# Designing a nanobody against a cupin barrel protein

The target is the Cupin 2 conserved barrel domain protein from Aminobacteriaceae.

Target sequence: MIICKDRQQKLKKDNPAGGTGSLHCLYAIPKGEGFSGSSFSMIGTMTLEPGASIGAHLHENDEECFVILSGEGLYEENDGTLHKVCAGDVTLTFRGERHGLSNTGKEPLVFIAMIVQ

Starting nanobody, numbered sequentially along the chain: QVQLQESGGGLVAAGGSLRLSCAASGNISNILMVGWYRQAPGKERELVASIYPRGATYYADSVKGRFTISRDNAKNTVYLAMASLKPEDTAVYYCAALEDNLDVIRRNDPSQYNYWGQGTQVTVSS

Predicted complex (target, then binder):
Amino acid sequence: MIICKDRQQKLKKDNPAGGTGSLHCLYAIPKGEGFSGSSFSMIGTMTLEPGASIGAHLHENDEECFVILSGEGLYEENDGTLHKVCAGDVTLTFRGERHGLSNTGKEPLVFIAMIVQ
Amino acid sequence: QVQLQESGGGLVAAGGSLRLSCAASGNISNILMVGWYRQAPGKERELVASIYPRGATYYADSVKGRFTISRDNAKNTVYLAMASLKPEDTAVYYCAALEDNLDVIRRNDPSQYNYWGQGTQVTVSS
């Protein structure tokens, strides 16, 4: 299956997970619109503008992956520690874990987000 | 070589508001994060809120929705607007700054912060 870019859903989230500013989402698979029998519950290309952030939040019943495509930021791990991330870095958040992401750089922070159940 | 000076503390009735200021001087070009800590009598210092140079913020759960951290880069000043104050908010409030020289940052670890103000007392009467 191919999901062409022009069929993907655009969404702007303000203060995502209690964060700052806005998250621009381009969903290949929007939340709640996963295919029958598939574990993919969300796939999207995400953009955080400089100074924006996704607040730390819990993934109780799913797992999330970020693949950083461009820019840099601070990633909050489950233990509350902050780690610098840049293009090429991959983050994993397992069931029962918390994470967050802040764009502390000068350029847009662009990443792929994937949730599986 | 950064110096921090807090102001704006005082006595306020429960439900009231205060605005704290943290004026920074010296070479602030390498500051990654400015935070407000508080220390109640007999307790450890706890992070209340923090702000990055470009405006991203963090709040402790105990103050979310009541406190707002902000900055004025032209004045090198960070503010903590405190609303709906409660007696449990009574503490000495400290401004702290963390330099951009660590690989792993623990915002709740006071030992990682390089610069501290002298503190300003906030007392909330019941």

All structures and binding effects described here are computed predictions, not experimental findings.

## CDR2 and the CDR3 backbone pairing

Are the binder swaps Y52Q, T57K and I105W together likely to harm binding?

Prediction: Yes, they are likely harmful. In the starting binder, Y52 of CDR2 rests against target L74 and T104, and T57 grazes target T20. I105 of CDR3 lies against target L82, their backbones joined by a hydrogen bond. The mutant has no reliable modelled pose, so no single swap can be blamed. The starting design remains the current lead.

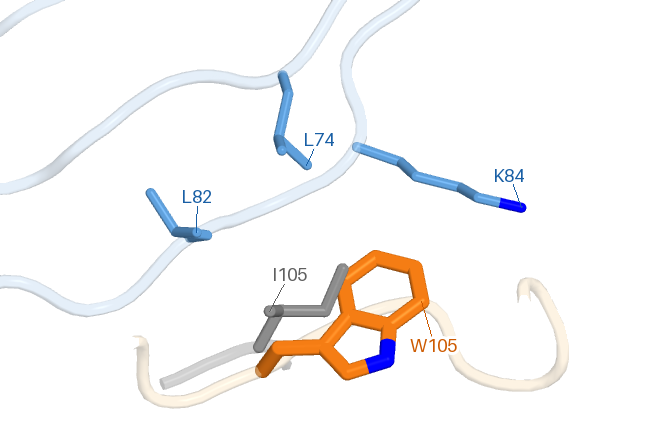
I105W beside target L74, L82 and K84, with the old side chain in gray, the new one in orange and target residues in blue. In every panel, a dashed line is a polar contact in that particular model; the description keeps to bonds found in a majority of the models.

How do T57S, I105D and R107M affect the thermodynamic favourability of binding?

Prediction: It goes down. In the current lead, R107 forms a salt bridge with target E76 and, like I105, leans on target L82. The mutant cannot be placed with confidence, but aspartate would bring charge to a hydrophobic contact, and methionine cannot form a salt bridge. Either might contribute, and all three swaps are dropped.

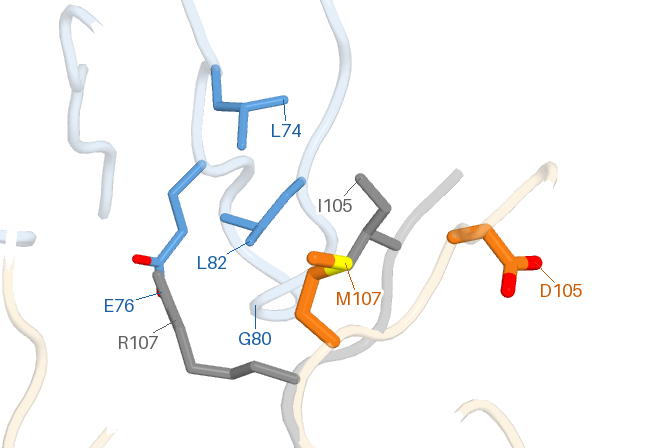
I105D and R107M laid onto the earlier pose, near target E76 and L82.

Is the R54Y mutant expected to keep, gain or lose binding?

Prediction: It is likely to gain a great deal. Binder R54 donates a hydrogen bond to the backbone of target G105, but also sits against the positively charged target K106. Tyrosine gives up that bond and lies against both residues. Replacing a repelling charge with a neutral ring plausibly explains the gain in this pose. This mutant becomes the current lead.

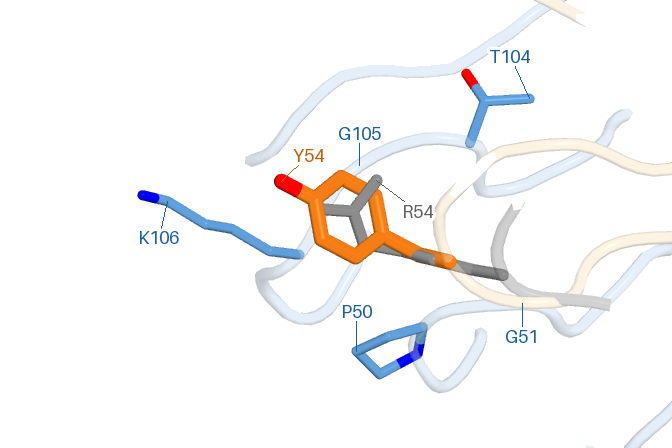
R54Y beside target T104, G105 and K106.

What would you expect if Y52W and R106N were applied to the current lead?

Prediction: Expect much weaker binding. Before the swaps, binder Y52 contacts target L74 and T104, and binder R106 rests on target T81. No dependable pose emerges afterwards. Tryptophan may be too bulky here, though its effect cannot be separated from that of R106N. Neither swap is kept.

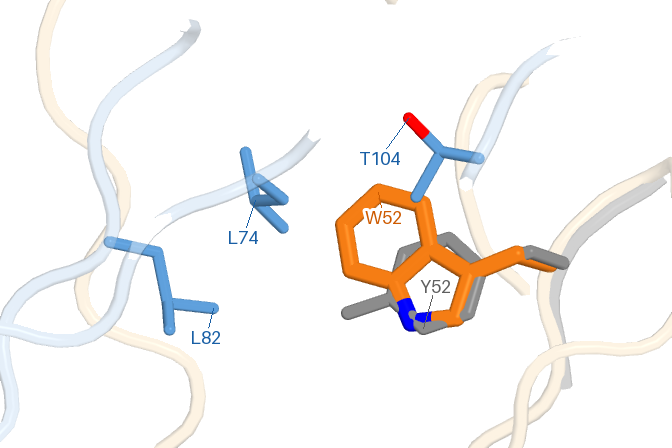
Y52W near target L74, L82 and T104.

In terms of binding, is the mutant with V104I and R106L an improvement or a regression?

Prediction: A regression, so the current lead stays. Binder position 104 contacts target T81 and H83 as either valine or isoleucine, and leucine at binder position 106 meets target T81 as arginine does. With the same partners before and after, the contacts do not explain the decline.

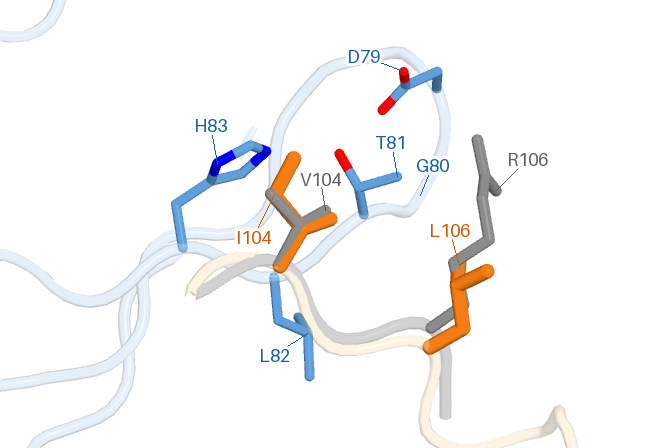
V104I and R106L along target T81, L82 and H83.

## Around target G105, K106 and K84

Are Y54S, D100G and V104K likely to be harmful to binding?

Prediction: Yes, likely very harmful, and they are discarded. The swaps remove the binder's ring beside target G105 and K106, delete the acid that pairs with target K84, and put a charge where valine meets target T81 and H83. Any of these could matter, but the mutant's pose is too uncertain to tell.

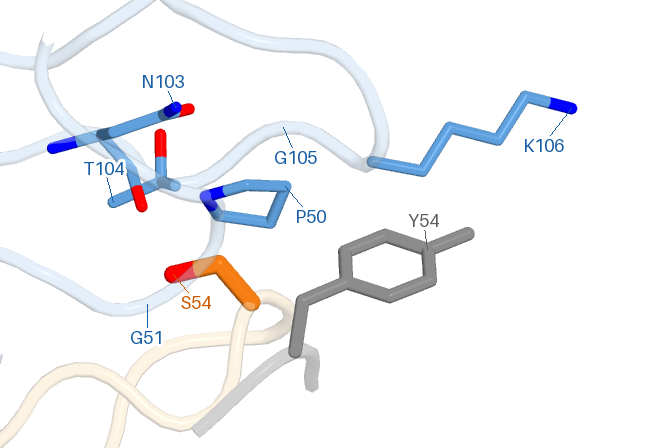
Y54S laid onto the earlier pose, near target G105 and K106.

How is the favourability of binding affected by Y54I, T57V and L102E?

Prediction: It goes down sharply, and the current lead stands. Binder T57 only brushes target T20, G51 and S53, and binder L102 just reaches target K84. Glutamate might seem a natural partner for that lysine, yet no credible pose supports the pairing. Losing the binder's Y54 ring is one possible cause among the three swaps.

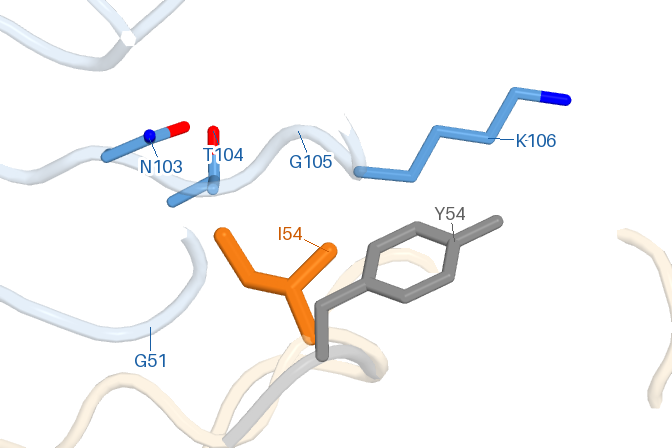
Y54I laid onto the earlier pose, near target T104, G105 and K106.

Would the mutant with L102F, I105T and R107T keep, gain or lose binding?

Prediction: It is likely to lose heavily and is set aside. Its placement is unreliable, including that of the new phenylalanine. Threonines at binder positions 105 and 107 would offer target L82 less hydrophobic surface and leave target E76 without its salt bridge, which may account for part of the loss.

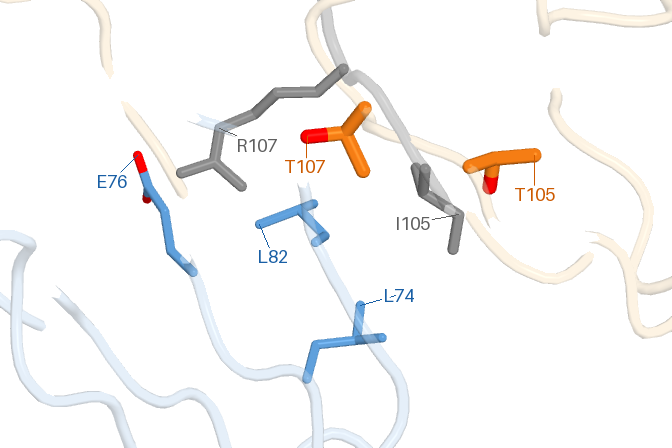
I105T and R107T laid onto the earlier pose, near target L74, E76 and L82.

What would you expect from applying Y54W, D100G and R106I?

Prediction: Expect far weaker binding, leaving the current lead in place. Tryptophan keeps binder position 54 aromatic, but glycine removes the salt bridge to target K84, and isoleucine replaces the arginine lying on target T81. No trustworthy pose results. Both mutants carrying D100G fare badly, which suggests that the acid matters without isolating its effect.

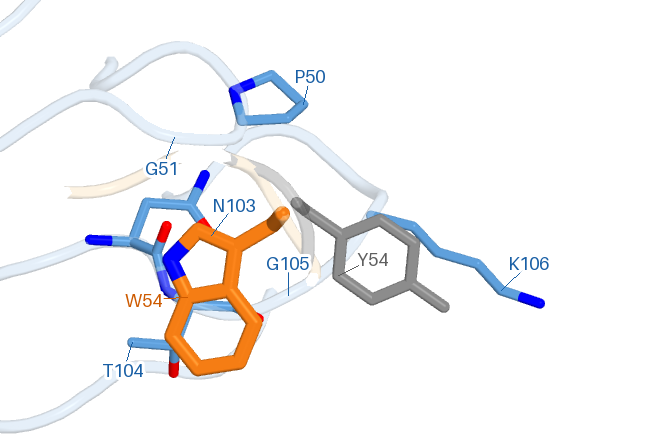
Y54W laid onto the earlier pose, near target G51, G105 and K106.

## CDR2 near target G51 and L74

For binding, is the combination of Y54G, A56Y and T57A an improvement or a regression?

Prediction: A large improvement, and the pose shifts. Binder A56 contacts only target G51, whereas Y56 spreads over target G19, S53 and G55 and forms a hydrogen bond to the backbone of target A56. Glycines leave the backbone exposed, which can suit a flat ring with a polar tip. Binder G54 leaves target G105 and K106 to skim target T20 and G51, and binder A57 has no lasting contact.

Elsewhere, binder L32 gains target T104, binder Y52 gains target S102, and binder D103 pairs its backbone with that of target K84, while binder V104 loses target T81. The three swaps share the credit, and all pass into the new current lead.

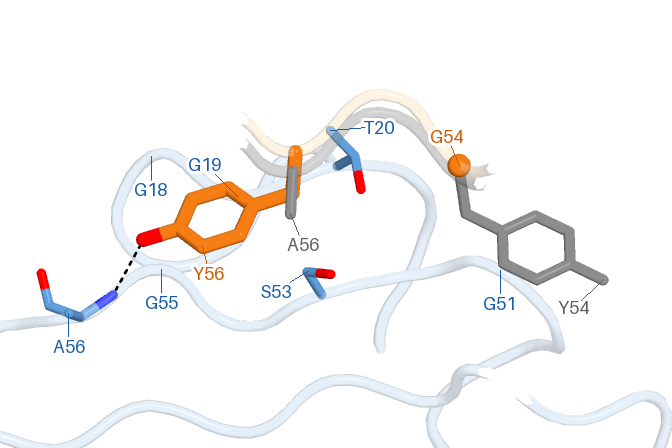
A56Y and Y54G near target G19, S53, G55 and A56, with the old binder laid onto the new pose.

Are Y52L and D103T likely to harm binding?

Prediction: No, they are likely beneficial, and both join the current lead. Binder L52 keeps the contact with target L74, a natural hydrophobic match, while giving up target S102. Binder T103 retains the backbone hydrogen bond with target K84, and threonine's preference for extended backbones may help. Neither swap adds a contact, so the source of the gain is uncertain.

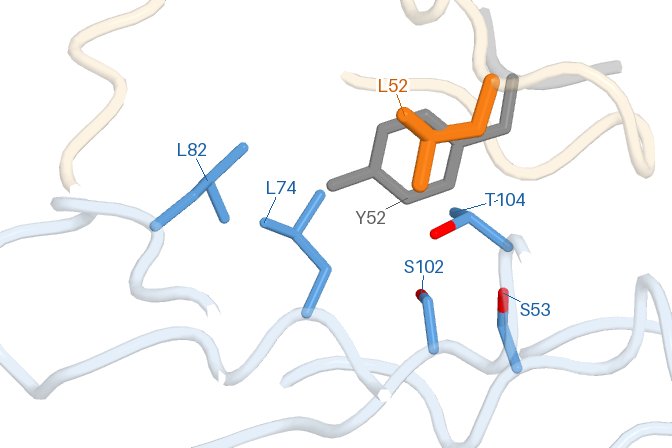
Y52L near target L74, S102 and T104.

## CDR3 along target L82 to K84

How does V104I affect the thermodynamic favourability of binding?

Prediction: It is essentially unaffected. Valine and isoleucine both rest against target H83, and the extra carbon finds no new partner. The current lead keeps valine.

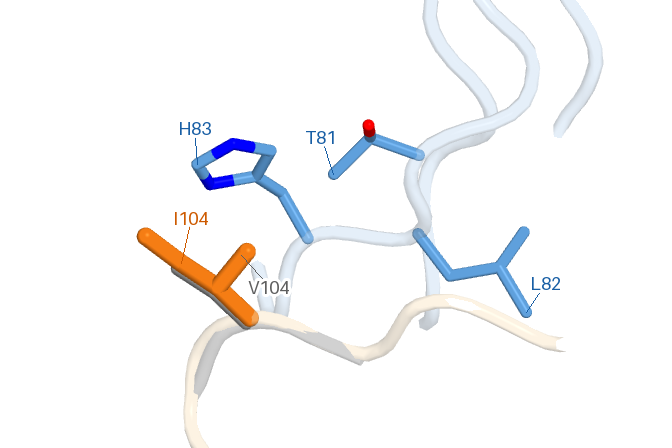
V104I beside target T81, L82 and H83.

Is the mutant with T103K and R107V expected to keep, gain or lose binding?

Prediction: It is likely to keep it, and the current lead is unchanged. Binder K103 preserves the hydrogen bond with target K84, which uses only backbone atoms. Binder V107 still touches target L82 but loses arginine's salt bridge to target E76 and its hydrogen bond to the backbone of target G80. New contacts, from binder L52 to target T104 and binder Y58 to target L82, may compensate. That salt bridge appears dispensable in this setting.

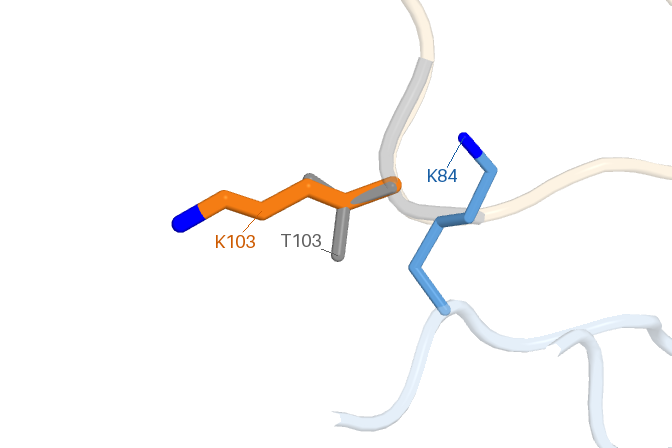
T103K beside target K84.

## The CDR2 tip and its neighbours

What would you expect if Y56A were applied to the binder?

Prediction: Expect weaker binding, so tyrosine stays. Alanine only grazes target T20, S53 and S102. Gone are the ring's close fit over target G19, S53 and G55 and its hydrogen bond to target A56. Because this swap comes alone, it shows that the tyrosine itself contributes to predicted binding.

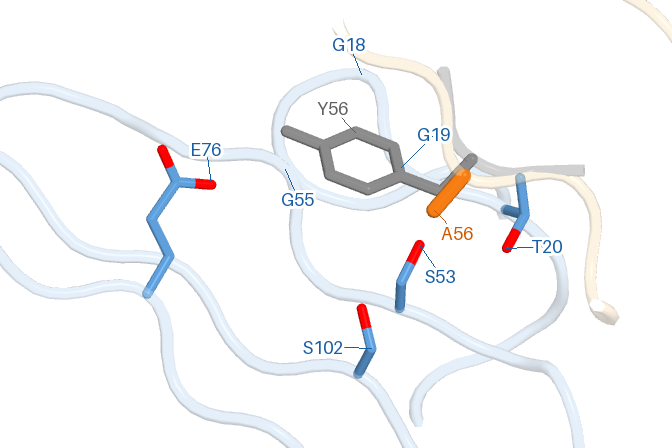
Y56A near target G19, T20, S53 and G55.

In terms of binding, are P53S, G54E and G55S an improvement or a regression over the current lead?

Prediction: A large regression, and none is kept. Binder position 53 makes no stable contact either way, and E54 loses glycine's light touch on target T20 and G51. Binder S55 gains hydrogen bonds to target T20 and the backbone of target G51. However, binder Y56 trades target G19 and G55 for target S102 and a hydrogen bond to target E76, and binder L32 moves from target T104 to L74. Proline and glycine may shape the turn that positions the tyrosine, a role the new hydrogen bonds apparently cannot replace.

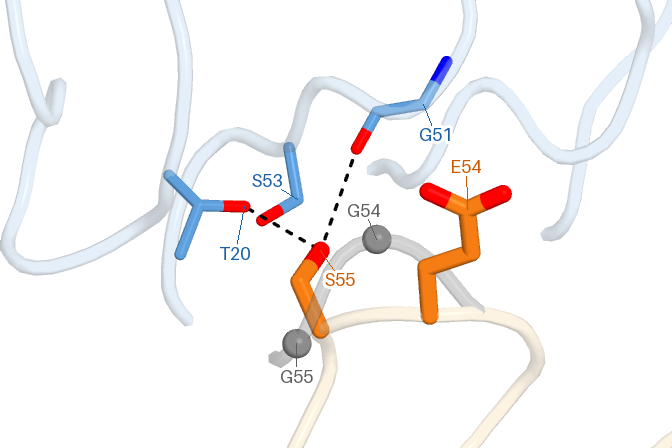
G55S and G54E near target T20, G51 and S53.

Are Y56L, V104N and R106N likely to be harmful to binding?

Prediction: Yes, they are likely harmful, and the current lead holds. Binder L56 retains target S53 but loses target G19 and G55 and the hydrogen bond to target A56. In CDR3, N104 stays against target H83 and adds a hydrogen bond to it, while position 106 scarcely reaches target T81 either way. The missing tyrosine is the likeliest cause, in keeping with Y56A, although the other swaps may contribute.

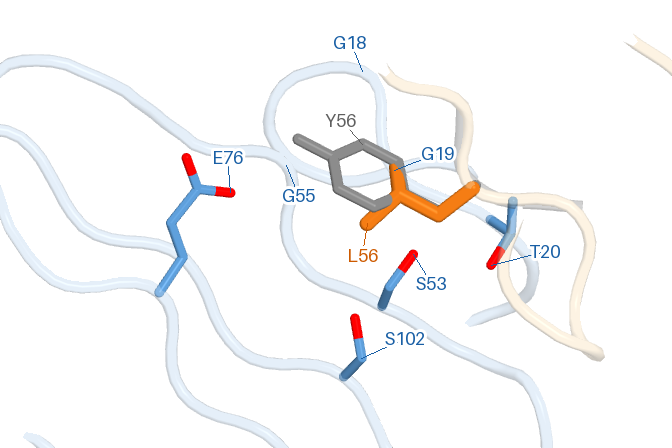
Y56L near target G19, S53 and G55.

## The whole interface

The best design overall carries Y52L, R54G (by way of tyrosine), A56Y, T57A and D103T. It is predicted to bind far better than the start, and its interface is modelled with confidence.

Final nanobody: QVQLQESGGGLVAAGGSLRLSCAASGNISNILMVGWYRQAPGKERELVASILPGGYAYYADSVKGRFTISRDNAKNTVYLAMASLKPEDTAVYYCAALEDNLTVIRRNDPSQYNYWGQGTQVTVSS

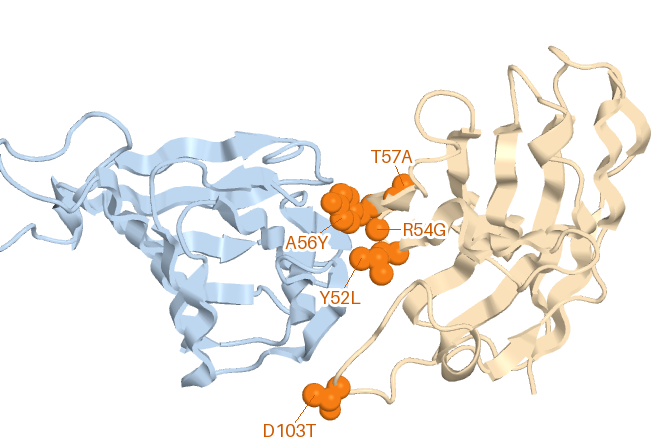
The final complex, with the target in pale blue, the binder in pale orange and side chains that differ from the start as orange spheres.

In CDR2, the predictions favour tyrosine at position 56, covering target G19, S53 and G55 and bonding to the backbone of target A56. They also favour proline and two glycines at binder positions 53 to 55, and leucine at 52 against target L74. From CDR1, L32 supplies a hydrophobic contact with target T104.

In CDR3, they favour backbone pairing from positions 103 and 105 to target K84 and L82, with isoleucine at 105, valine or isoleucine at 104 against target H83, and probably an acid at 100 facing target K84. Binder position 107 should cover target L82, though its charge seems optional.

The predictions argue against replacing binder Y56 with a smaller aliphatic residue or rebuilding the turn before it. Less firmly, since these swaps come only in combination, they discourage tryptophan at binder position 52, glycine at 100 and polar or oversized side chains at 105.